# Nanobody substitutions against an ASCH domain-containing protein

Target, an ASCH domain-containing protein: MRVLAVKPKYAHNIIDGKKTIEVRSRETRIRERIAIYATSPEQKIIGTVEIVASSRCNDDIEYEIYKNEHLAPSEYYKEGKTCFWHLRRHLKFETPISYKPPKGAVVWSNFELPEGE

Starting nanobody (numbered sequentially, not by an antibody scheme): QVQLVESGGGLVQAGGSLTLSCVASGRTDNIFAIGWFRQAPGKEREFVAAIFFEDNSTNYADSVKGRFTISRDDAKNTVYLQMNSLKPEETAVYYCAALEIRYIGGRKVSKSYWGQGTQVTVSS

This is the structural model for those sequences.
């Protein structure tokens, strides 16, 4: 399963179902269930969510109108470099899983979920 | 191609109420959302509220949640902002903006249109 690294505040917002748009600098063609890794200091995989769409956000009005879905600050908007990844079907783990991402500080990594998760 | 006209601004005492109106005209068939923004002197423009035309769902800035209500009258091509319990720090020029979204060859194309603004002054 692909693992997305997210700062703890936003990672919990995703897994609690409050944040349904992830703000990134690029579109993605990934359309699958992914694991959410809450970065330092938590350093745990806290749940999963599905990427269902990606779109470019080329207008600061559009960025602000979706404030309640992305929960990101206004200063994160960069003209020509802001994209929305639409998230659905969040699943919170009862017990977060300790995880150490591979060296190289990537946005993406891979993790095999235990059987029964 | 979209014209927006705000009205309803004015002077009100703190704790008072105002209703702003935004009338849309022209080519309105691709409007995806209308939002309200405000700009106080020397500050950046900030988001207040929006209504999405597809399902009439709404978004609010945290600072106005529970006090402001955005609504729509489709027959009049008008969006309203009901502002209750106004605070002096909410003194600003209030702008409505329309977000047009079209898909051309499968690509999303967005364009925004602004009204000229209406002044809201909240006195202590």

All structures and outcomes here were computed, and none was measured in an experiment.

## A33M, L99Y and S112K

Given A33M, L99Y and S112K, the mutant was expected to fall far short of the incumbent, here the starting nanobody, in binding the target. Originally, A33 in CDR1 lay against target I65, L99 in CDR3 against E62 and I65, and S112 hydrogen-bonded to target D59 beside I61. Each replacement was bulkier, so crowding was plausible, but there was no reliable pose to confirm it.

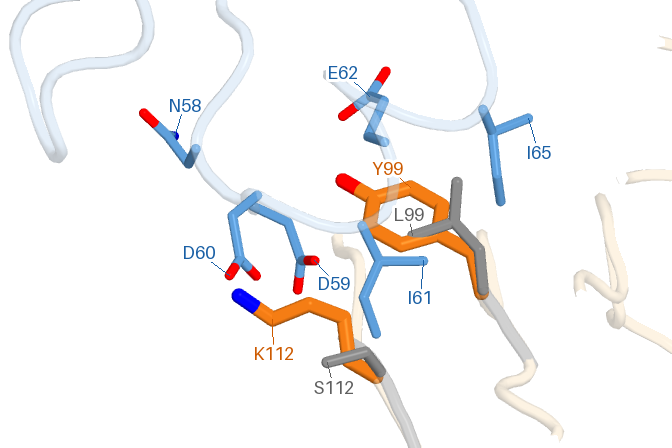
L99Y and S112K laid onto the earlier pose near target D59, I61, E62 and I65, with old side chains gray, new ones orange and target residues blue. Each close-up shows one of several predicted models, with close polar atoms joined by dashes; the description keeps to bonds found in a majority of the models.

## F32Y, F53W and S112T

With F32Y, F53W and S112T, predicted engagement of the target waned sharply. The incumbent's F32 had rested against target Y66 and S112 had bonded to D59, while F53 in CDR2 had no consistent partner. Although the substitutions were chemically conservative, the mutant could not be placed with confidence, and no culprit could be singled out.

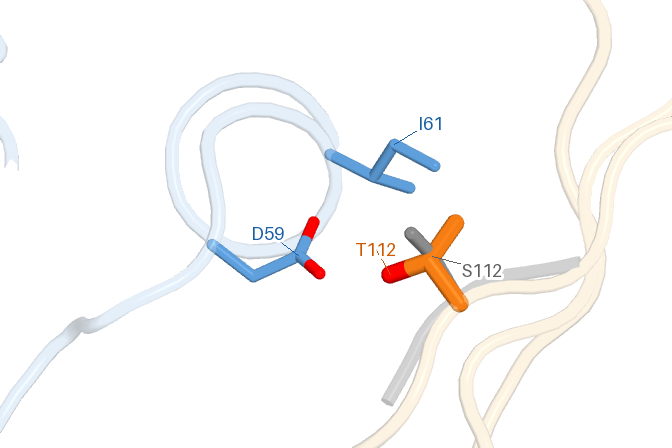
S112T laid onto the earlier pose beside target D59 and I61.

## A50L, S110R and S112R

Binding-wise, the A50L, S110R and S112R mutant was predicted to be severely impaired. A50 in CDR2 had sat against target I65, while the CDR3 serines lay near its acidic D59 and E62. Arginine suited that patch in charge, but no dependable pose emerged. Possibly these small positions lacked room for longer side chains.

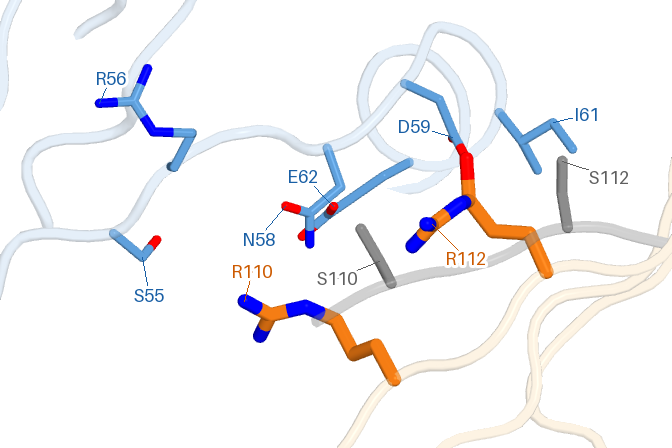
S112R and S110R near target N58, D59, I61 and E62.

## A50N and I101P

It seemed that A50N with I101P was strongly unfavorable to predicted binding. Asparagine put a polar amide where alanine had met the hydrophobic target I65. Proline restricted the CDR3 backbone where I101 had only grazed target E62. Either could have contributed, and the pose was too uncertain to say more.

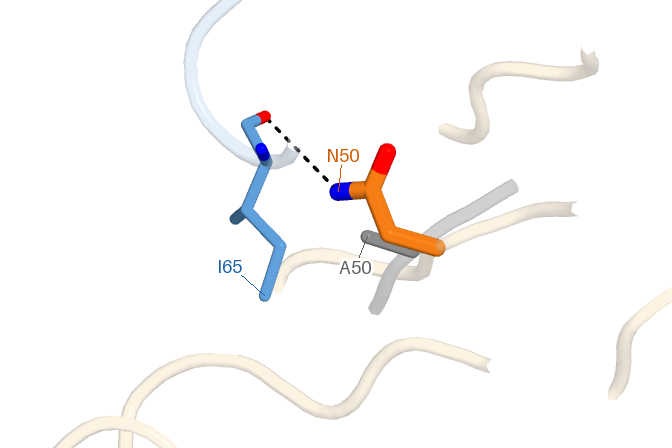
A50N beside target I65.

## F52Y

When F52Y went into the binder, predicted affinity fell. This CDR2 phenylalanine had covered target I65 and Y66. Tyrosine kept I65 and hydrogen-bonded to its backbone, but lost Y66, and the pose shifted. Binder F47 and A50 came off I65, and N59 lost its own bond to that backbone. Accommodating the hydroxyl apparently cost more than was recovered, even with new bonds from binder K108 and S110.

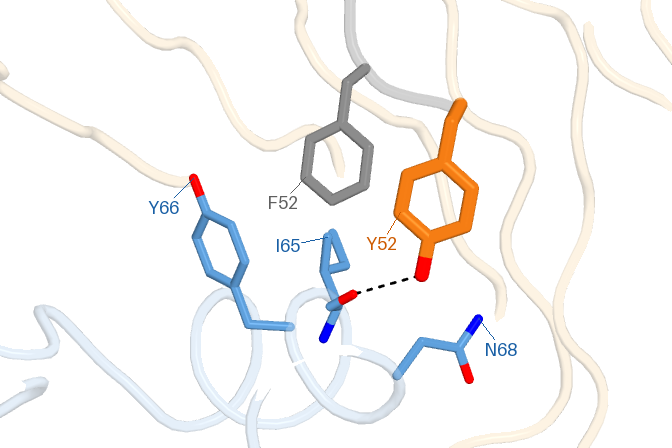
F52Y near target I65, Y66 and N68.

## F32Y

Given F32Y alone, the mutant was expected to bind less well than the incumbent. Nonpolar contact with target Y66 gave way to a hydrogen bond with the same residue. Such a bond has to compete with water, which may be why it was a poor trade.

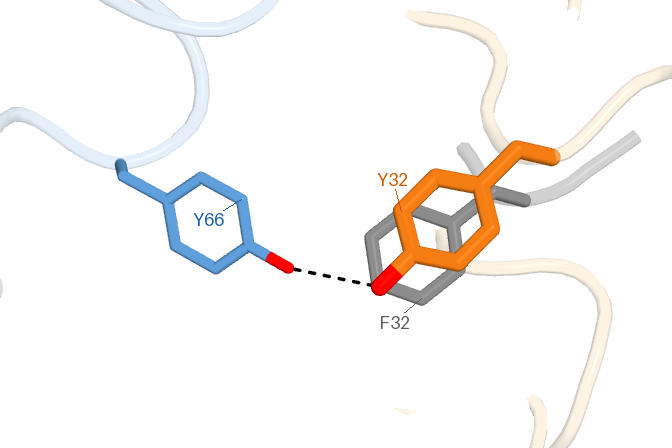
F32Y beside target Y66.

## N59S

Modelled engagement of the target weakened with N59S. The CDR2 asparagine had hydrogen-bonded to the target's I65 backbone and to E69, while lying against N68. Serine bonded only to N68, probably being too short to bridge the same partners. A new bond between binder S110 and target E62 did not make up the difference.

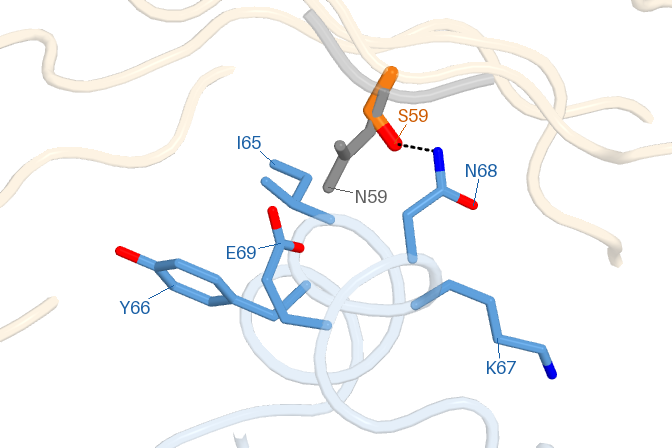
N59S near target I65, N68 and E69.

## I101T and S112T

For binding, the I101T and S112T mutant was predicted to be worse. T101 lost the faint contact with target E62, while T112 preserved the D59 hydrogen bond and the I61 contact. Elsewhere, binder F37 reached I65, but A97 left I61 and K108 lost its bond to the target's R56 backbone. That suggested a disturbed CDR3, although either substitution could have been responsible.

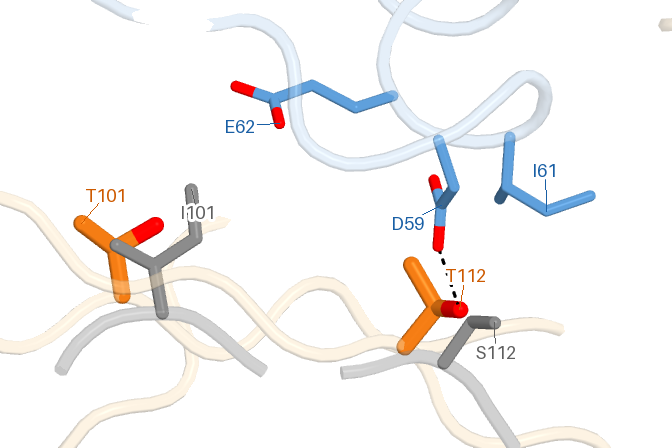
S112T and I101T near target D59, I61 and E62.

## A97P

A97P, placed in the incumbent, appeared favorable to predicted binding. Both alanine and proline, at the base of CDR3, sat against target I61. The ring offered more nonpolar surface and may have steadied the loop. Binder S110 also bonded to target E62, but it had done so in weaker mutants too. The A97P mutant became the incumbent.

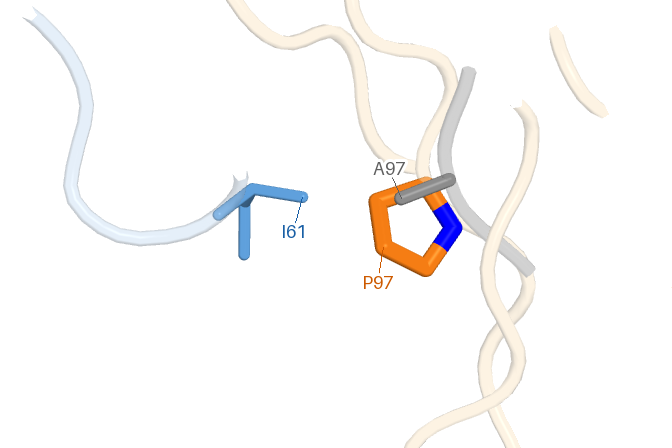
A97P beside target I61.

## F32R and N59L

Putting in F32R and N59L lowered predicted affinity. R32 kept the contact with target Y66 and added a salt bridge to E69. Leucine, however, could not reproduce N59's hydrogen bonds and only skimmed the target. The hydrophobic contacts also rearranged: binder A33 and L99 gained I65, F47 and A50 lost it, and F52 lost Y66. As with N59S, losing the amide was a plausible cost, though it was not isolated here.

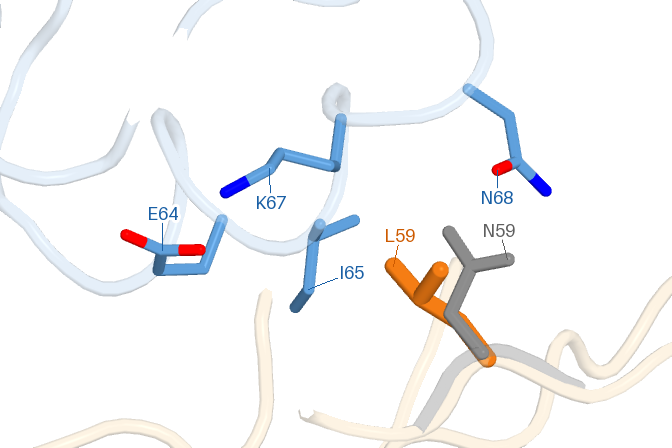
N59L near target E64, I65, K67 and N68, with the old binder laid onto the new pose.

## F52M and S112I

With F52M and S112I, the mutant was expected to trail the incumbent by a wide margin. Flexible methionine replaced the ring over target I65 and Y66, and isoleucine removed the hydroxyl that had bonded to D59. No trustworthy pose was found. Leaving that aspartate beside a nonpolar group was one possible cause.

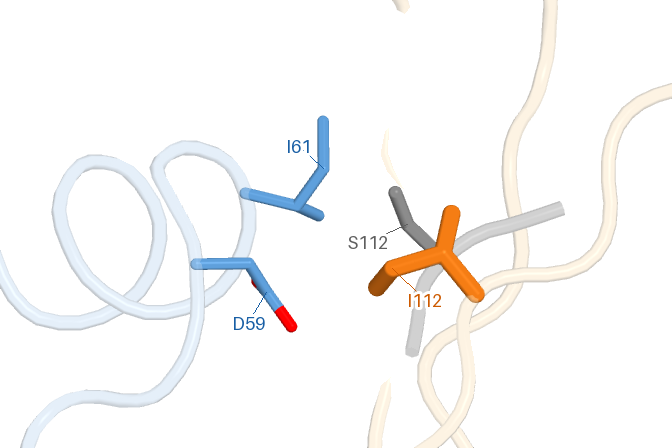
S112I beside target D59 and I61.

## F52L and V109E

Predicted engagement dropped steeply with F52L and V109E. L52 held target I65 but not Y66, while E109 in CDR3, like the valine, only brushed N58. Binder S110 gained a bond to N58, but F47 lost I65, N59 lost E69 and L99 lost D59. Extra negative charge near an acidic surface may have hurt, though the substitutions were not tested separately.

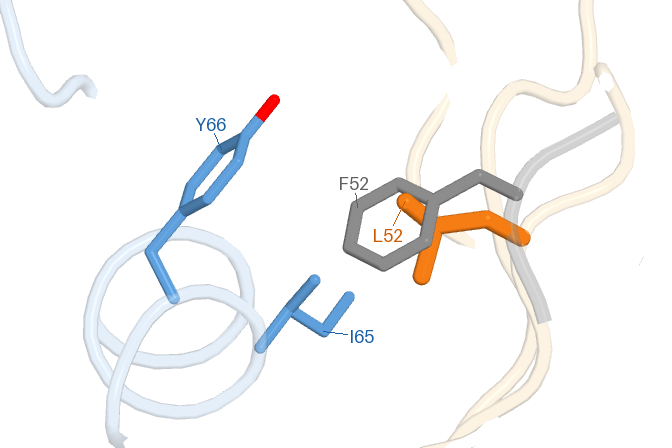
F52L beside target I65 and Y66.

## F32A and A33G

In binding terms, the F32A and A33G mutant was predicted to be improved. Trimming CDR1 gave up the ring against target Y66, leaving A32 and G33 in only glancing contact with the target, and the pose shifted. Binder F37 moved from E64 to D60, and S57 bonded to N68. F47 lost I65, N59 lost its bond to the I65 backbone, and binder E54 ended up close to the like-charged target E69.

The contacts did not clearly explain the gain, though less bulk may have allowed better seating. Both substitutions joined A97P in the incumbent.

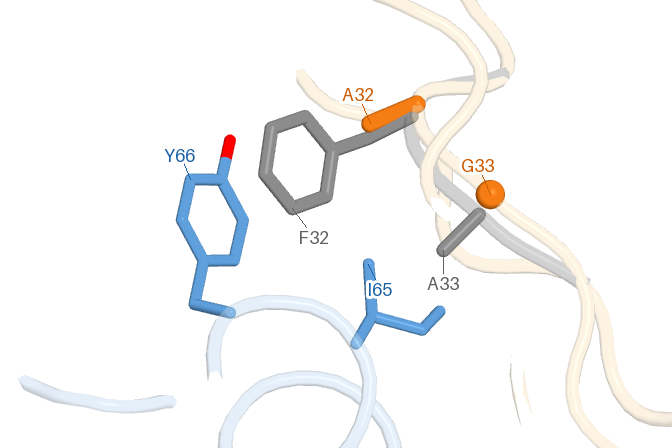
F32A and A33G near target I65 and Y66, with the old binder laid onto the new pose.

## F52L, E54K and S57A

The CDR2 substitutions F52L, E54K and S57A together seemed to favor binding in the model. K54 replaced the likely repulsion from target E69 with a salt bridge, although binder D55 now lay near that glutamate. A57 gave up the hydrogen bond to N68 but stayed against it.

L52 reached both I65 and Y66 this time, so leucine's fit apparently depended on its surroundings. The charge reversal was an appealing explanation, but it was not isolated. All three substitutions were carried forward.

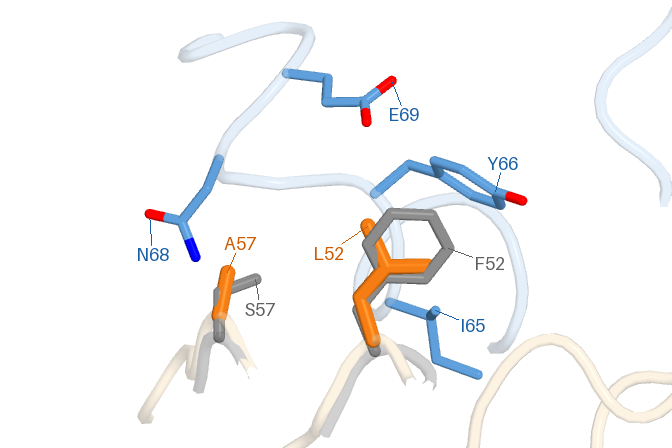
F52L and S57A near target I65, Y66, N68 and E69.

## G35V and L99W

When G35V and L99W were added, predicted affinity fell heavily. V35 in CDR1 met target I61 and I65, where glycine had hardly reached I65. W99 kept leucine's contacts with E62, I65 and Y66 and added I61. Meanwhile binder A50 lost I65, L52 lost Y66, and the K54 salt bridge broke. The added bulk probably pushed CDR2 away, and the incumbent stayed.

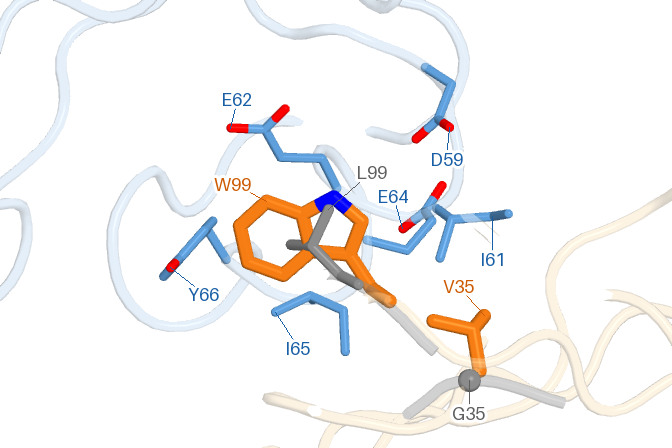
L99W and G35V near target I61, E62, I65 and Y66.

## The final design and what the target wants

The best design carried F32A, A33G, F52L, E54K, S57A and A97P. It had a confidently modelled interface and was predicted to bind far better than the start.

Final sequence: QVQLVESGGGLVQAGGSLTLSCVASGRTDNIAGIGWFRQAPGKEREFVAAILFKDNATNYADSVKGRFTISRDDAKNTVYLQMNSLKPEETAVYYCPALEIRYIGGRKVSKSYWGQGTQVTVSS

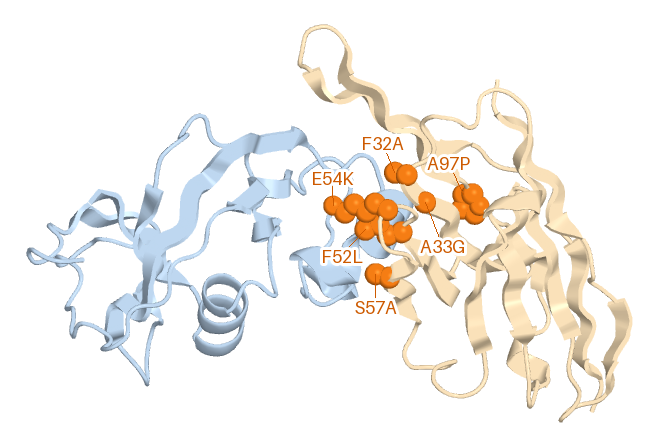
The final complex, with the target pale blue, the binder pale orange and side chains that differ from the start as orange spheres.

The predictions favored closely fitted nonpolar cover for the target's helical I61, I65 and Y66. Binder F37, P97 and W114 met I61, while A50, L52 and L99 covered I65, with L52, L99 and I101 reaching Y66. Small residues at binder positions 32 and 33 were favored as a pair.

Around that core, the favored design placed positive charges opposite the target's acids: binder R45 with D60, K108 with E62 and K54 with E69. It also kept a small hydroxyl at binder position 112 for target D59. Asparagine at binder position 59, finally bonded to target E64, fared better than serine alone or leucine in combination.

The predictions argued against tyrosine at binder position 32 or 52 in the starting design, and against combinations that enlarged 33, 35, 50, 99 or 112. Most of those warnings came from grouped substitutions, so they were weaker evidence about any single position. An extra hydrogen bond or contact was often a poor bargain when it displaced those already there.